# Fitting a minibinder to 2-iminobutanoate/2-iminopropanoate deaminase

The target is a fungal 2-iminobutanoate/2-iminopropanoate deaminase. Its site consists of strands, neighboring helices with hydrophobic side chains, and several loops. The starting design, a 93-residue minibinder, threads one strand between target strands and lays its loops over the surrounding surface.

Target sequence: MASKKEAVSTKKAPAPLPQFSQAVKYNGMVYCSGNIGLNPEAMRLVEGGPTAEARQAISNLKAILNEAGTDLANVVKMNIFITTMDDFGAINEAYDEFFNSVEPKPVRERVLPSVGACES

Starting binder: SLRPFLARLDEDGDPVLRLPENYIYIQMVAIADPDADPDDIPEDPPDDPRAINVPEDATDEEAEAAVRAELAKYSKAQLRERIGDGELALPVN

Every structure and binding outcome here is computed, not measured. Each variant carries several changes to the binder and is compared with the parent sequence, the best design up to that point.

## 1. Positions 23 and 28

Problem: What does Y23H+M28I do?

Solution: It is predicted to be damaging. Binder Tyr23 touches target Phe81, Thr83 and Pro113, while histidine keeps only Thr83. In the binder's central strand, the shorter, branched Ile28 gains target Cys32 and Leu65 but loses Ile58, Leu72 and Phe99, suggesting that methionine's reach matters.

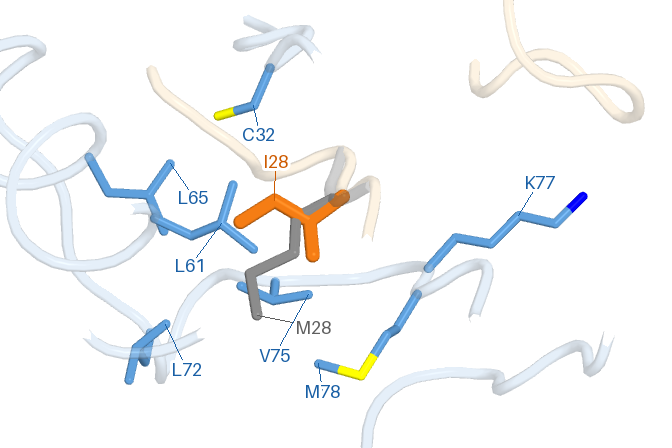
M28I (old side chain gray, new orange) among target residues in blue, including Leu61, Leu72 and Met78. Each close-up shows one of several predicted models, with close polar atoms joined by dashes; some don't hold up in repeat predictions, and the text doesn't count them.

## 2. Positions 29 and 51

Problem: How does V29L+A51S fare?

Solution: The pair is predicted to be tolerated. Binder Leu29 preserves valine's backbone hydrogen bonds to target Val76 and Lys77 and adds contact with Met29. Binder Ala51 had little interface contact to lose. The parent sequence stays.

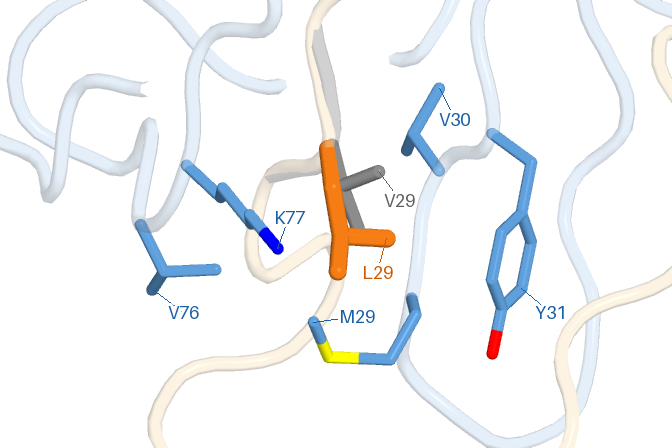
V29L beside target Met29, Tyr31 and Val76.

## 3. Positions 31, 85 and 90

Problem: Does I31L+D85T+L90M make a difference?

Solution: The predicted effect is neutral, so the parent sequence stands. Binder Leu31 still meets target Met29 and Val76, and binder Met90 still covers target Leu17. Binder position 85 bonds to target Arg44 through its backbone, which threonine also supplies.

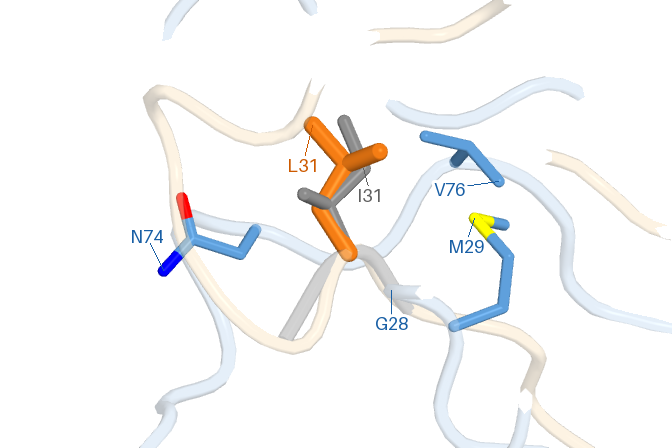
I31L with target Met29, Asn74 and Val76.

## 4. Positions 23 and 26

Problem: What follows from Y23M+I26W?

Solution: A predicted loss. Binder Met23 gives up the tyrosine's contacts with target Phe81 and Pro113. Binder Trp26 reaches target Met78, Ile80 and Ile91 but leaves Leu61. The missing ring at 23 or the bulk at 26 could be responsible.

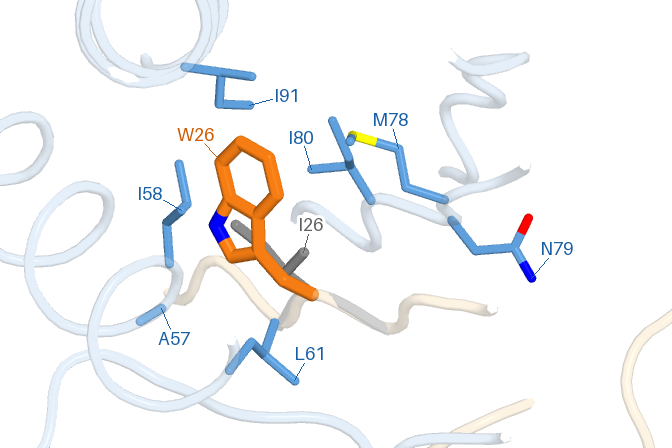
I26W among target Ile58, Leu61, Met78 and Ile80.

## 5. Positions 27, 31 and 41

Problem: How does the complex respond to Q27N+I31L+I41Y?

Solution: These changes are predicted to be tolerated, without displacing the parent sequence. The shorter binder Asn27 loses target Gly34 and Phe81, but its amide still hydrogen-bonds to Asn79. Binder Leu31 and Tyr41 maintain their predecessors' contacts with target Met29.

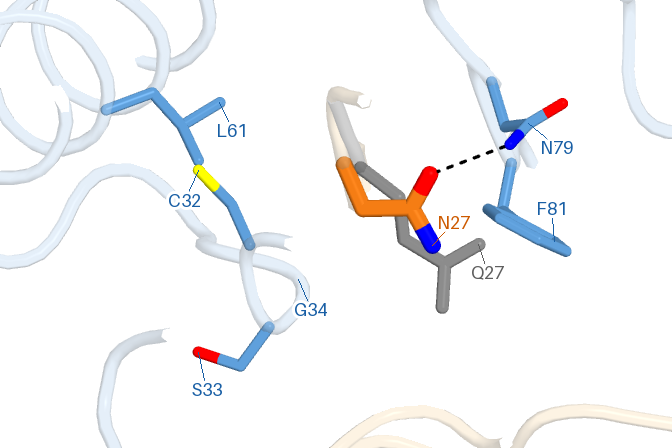
Q27N near target Gly34, Asn79 and Phe81.

## 6. Positions 32 and 48

Problem: What is the effect of A32V+D48F?

Solution: It is predicted to stabilize the complex, and this variant becomes the parent sequence. Just beyond the central strand, binder Val32 keeps alanine's backbone bond to target Gly28 while newly reaching Lys25, Val30 and Thr70. Binder Phe48 trades aspartate's hydrogen bonds to target Ser33 and Gly34 for contact with Val24 and Tyr31. Either could supply the gain.

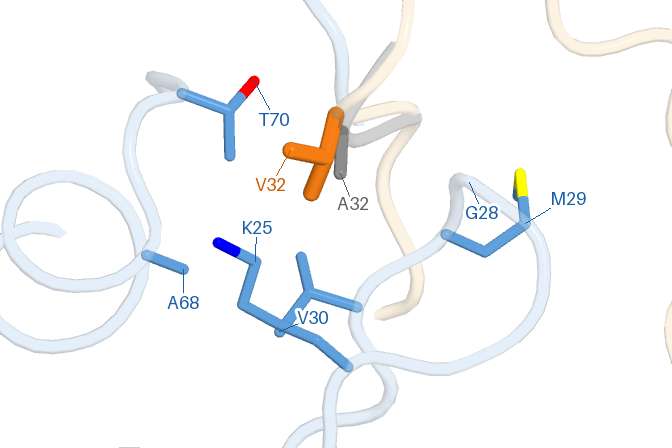
A32V beside target Lys25, Val30 and Thr70.

## 7. Positions 27, 73, 74 and 82

Problem: Where does Q27W+K73N+Y74V+R82W lead?

Solution: To a predicted loss. Binder Trp27 retains glutamine's partners, and Asn73 only brushes the target. Likelier costs lie along a target loop: binder Val74 loses the tyrosine's contact with target Leu17, and binder Trp82 lacks arginine's hydrogen bond to the target Pro16 backbone.

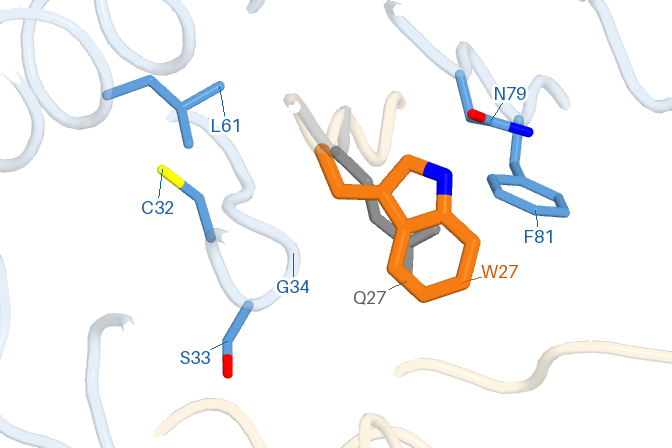
Q27W with target Gly34, Asn79 and Phe81.

## 8. Positions 6, 50 and 51

Problem: What happens with L6F+R50H+A51M?

Solution: The combination is predicted to destabilize the complex. Binder Phe6 adds target Leu45, and binder His50 exchanges a hydrogen bond to target Cys32 for bonds to Ser21 and Ser33. Binder Met51 finds no lasting partner. These contacts do not readily explain the loss.

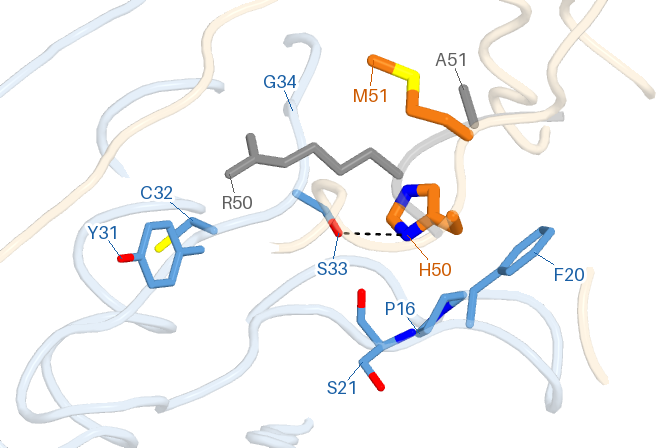
R50H and A51M near target Phe20, Ser21 and Ser33.

## 9. Positions 30, 48, 52 and 86

Problem: How does A30N+F48Q+I52M+G86Y perform?

Solution: It is predicted to be severely damaging, and the binder cannot be placed reliably. In the parent sequence, binder Ala30 pairs with target Val30 and rests against Val75, where a larger, polar residue may fit poorly. The changes at binder 48 and 52 also alter hydrophobic contacts, and Tyr86 removes a flexible glycine, so the cause is uncertain.

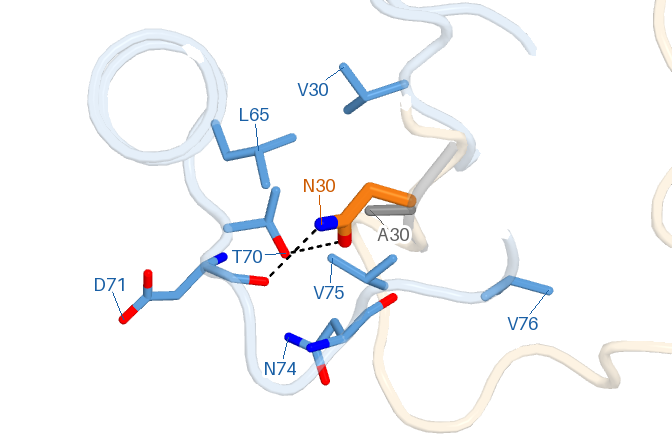
A30N with target Val30, Leu65 and Val75.

## 10. Positions 1, 2, 31 and 50

Problem: What comes of S1G+L2I+I31Q+R50N?

Solution: The variant is predicted to be damaging. Binder Gln31 keeps its backbone bonds but loses target Val76, plausibly because an amide suits that nonpolar neighbor poorly. Binder Gly1 loses target Pro113, while binder Ile2 retains Phe81. Binder Asn50 exchanges a bond to target Cys32 for contact with Phe20 and Ser33.

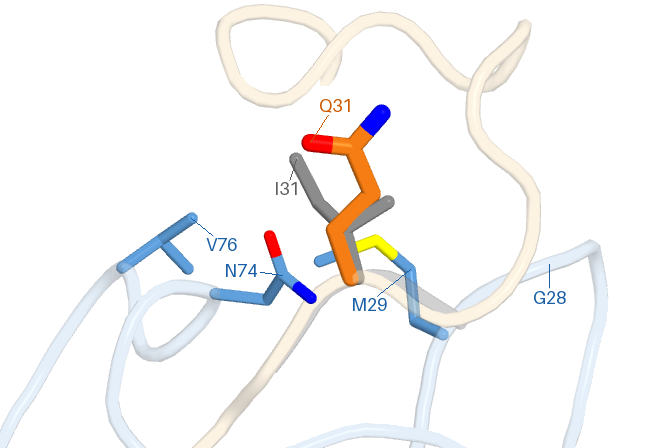
I31Q beside target Met29 and Val76.

## 11. Positions 21, 30, 48 and 90

Problem: What does E21L+A30L+F48Y+L90Y bring?

Solution: A large predicted loss, with no dependable binding arrangement to inspect. Binder Ala30 is again enlarged, this time with a nonpolar residue, which hints at limited room beside target Val75. The other changes, including binder Tyr90 at the target Leu17 contact, could also contribute.

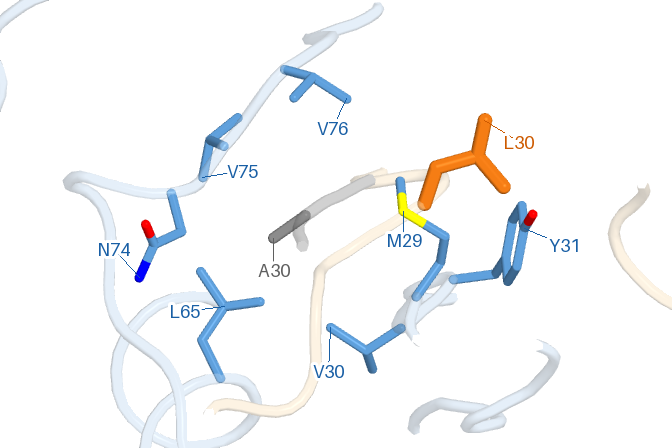
A30L, laid onto the earlier design's pose, near target Val30, Leu65 and Val75.

## 12. Positions 45, 49, 74 and 88

Problem: How does P45L+P49W+Y74W+L88F compare?

Solution: It is predicted to destabilize the complex. Binder Leu45 keeps target Tyr31 but loses Lys5 and Tyr26, and binder Trp49 only grazes its neighbors. Binder Trp74 shifts from target Leu17 toward Gln19, while binder Phe88 preserves leucine's contacts. Removing the prolines may also loosen their loop.

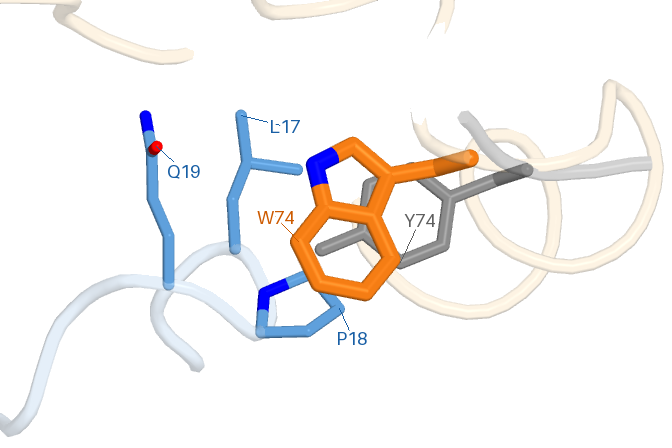
Y74W with target Leu17, Pro18 and Gln19.

## 13. Positions 4, 20, 48 and 50

Problem: What results from P4V+P20L+F48D+R50N?

Solution: The set is predicted to be advantageous and becomes the parent sequence. Binder Val4 settles against target Ile36, which binder Leu20 touches lightly. Binder Asp48 leaves target Val24 and Tyr31 and regains its hydrogen bond to Ser33, while binder Asn50 bonds to the target Ser21 backbone. Short polar residues may suit this serine-lined patch, although Asn50 also appeared in the predicted loss of variant 10.

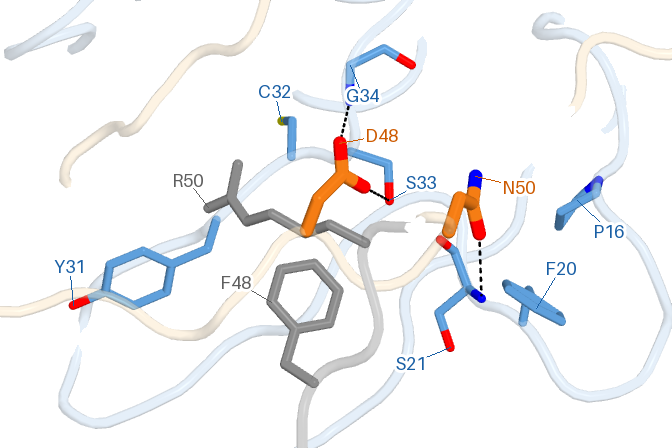
R50N and F48D near target Phe20, Ser21 and Ser33.

## 14. Positions 24 and 26

Problem: What does I24Y+I26M do to the interface?

Solution: It gives a predicted loss. Binder Tyr24 gains a hydrogen bond to target Asp87 but loses Ile82. Binder Met26 leaves target Leu61 and reaches Met78 and Ile80. Nearby, a backbone bond between binder Tyr23 and target Thr83 disappears, perhaps because the longer side chains shift the strand.

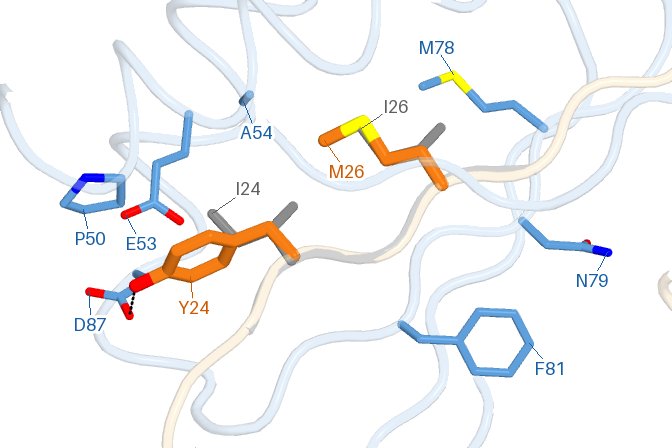
I26M and I24Y with target Pro50, Met78 and Asp87.

## 15. Positions 26, 83 and 87

Problem: How does I26L+I83Q+E87Q turn out?

Solution: A predicted gain makes this the parent sequence. Binder Leu26 keeps target Ile58 and exchanges Leu61 for Ala57, Met78 and Ile80. Binder Gln83 is peripheral, and Gln87 preserves a backbone bond to target Met43. Tryptophan and methionine reached Met78 and Ile80 too, so any benefit from leucine may lie in doing so compactly.

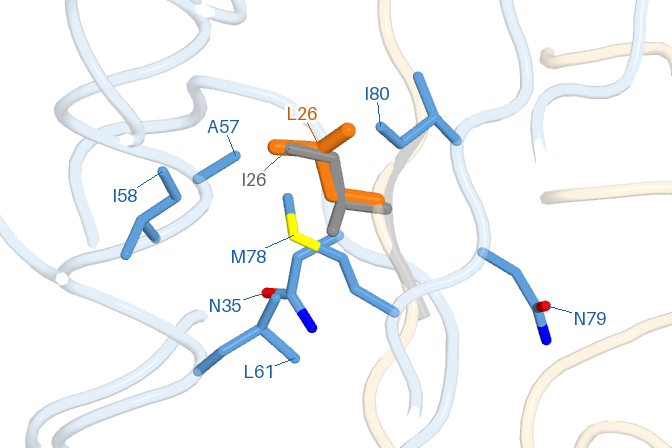
I26L among target Ala57, Ile58, Met78 and Ile80.

## 16. Positions 48 and 70

Problem: What is the outcome of D48F+E70Y?

Solution: The pair is predicted to destabilize the complex strongly. Binder Phe48 touches target Tyr31 but forfeits hydrogen bonds to Ser33 and Gly34, and neighboring binder Pro49 detaches from target Ser21. Binder Tyr70 moves from target Phe20 to Leu17 and Gln19. Since D48F accompanied a predicted gain in variant 6, either its context matters or Tyr70 bears the cost.

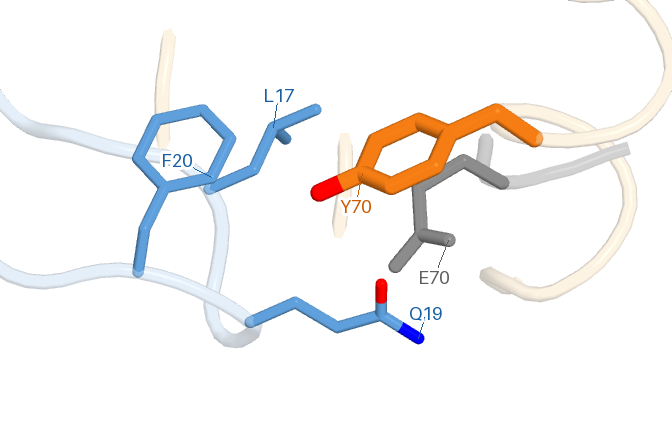
E70Y beside target Leu17, Gln19 and Phe20.

## 17. Positions 26, 32, 70 and 87

Problem: Where does L26I+V32A+E70A+Q87E leave the design?

Solution: With a predicted loss. Binder Ile26 gives up target Ala57, Met78 and Ile80, and binder Ala32 loses target Lys25, Val30 and Thr70. That supports leucine and valine here, though binder Ala70 also loses target Phe20. Binder Glu87 keeps its backbone bond.

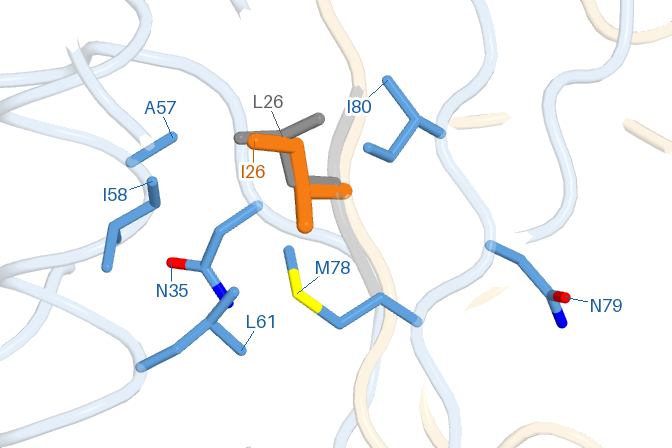
L26I with target Ile58, Leu61, Met78 and Ile80.

## 18. Positions 42, 71 and 82

Problem: What happens under P42K+L71G+R82P?

Solution: The changes are predicted to be highly damaging. Binder Gly71 abandons target Leu17, and binder Pro82 touches target Ala15 instead of holding Pro16 and Pro18. Both sit in binder helices, which glycine and proline tend to disrupt. Binder Lys42 loses only a faint contact.

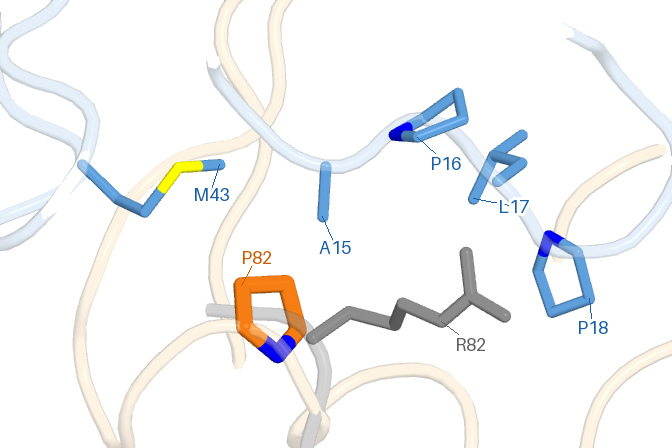
R82P near target Ala15, Pro16 and Pro18.

## 19. Positions 20, 23, 33 and 49

Problem: How does L20I+Y23A+D33E+P49S fare?

Solution: The predicted loss is large. Binder Ile20 and Glu33 alter little. Binder Ala23, however, loses the ring's contacts with target Phe81, Thr83 and Pro113, and binder Ser49 lets go of target Ser21, Ala23, Cys32 and Ser33. These two changes are the likeliest causes.

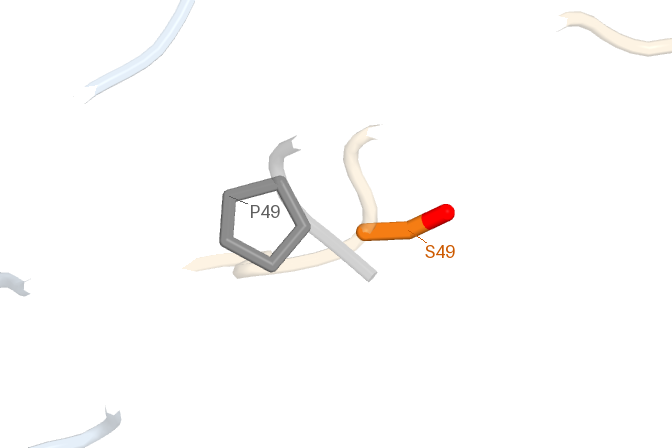
P49S, with the old binder laid onto the new pose and no target residue close enough to draw.

## What this target wants

Variant 15 is the best overall, with a confidently modelled interface and a large predicted gain over the start. It carries P4V+P20L+I26L+A32V+R50N+I83Q+E87Q.

Final binder: SLRVFLARLDEDGDPVLRLLENYIYLQMVAIVDPDADPDDIPEDPPDDPNAINVPEDATDEEAEAAVRAELAKYSKAQLRERQGDGQLALPVN

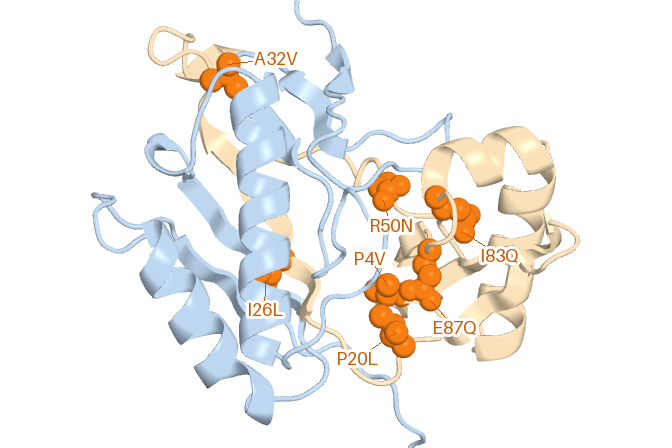
The whole final complex, with the target pale blue, the binder pale orange and side chains that differ from the start as orange spheres.

No change was tested alone, so preferences at single positions are inferences. The predictions favor a central binder strand that pairs with the target backbone on both sides. Binder Ile24, Leu26 and Met28 supply aliphatic side chains to the hydrophobic core, with small Ala30 and then Val32 continuing the row. On the other face, they favor aromatic binder Tyr23 and Tyr25 against target Phe81, an amide at binder 27 for target Asn79, and aliphatic residues at binder 29 and 31 for target Val76.

Around that strand, the models favor binder Asp48 and Pro49 beside target Ser33, and binder Leu71, Tyr74 and Arg82 along target Pro16 to Pro18. They argue against enlarging binder positions 24, 26 or 30, replacing Tyr23 or Pro49, and putting glycine or proline into the binder's helices.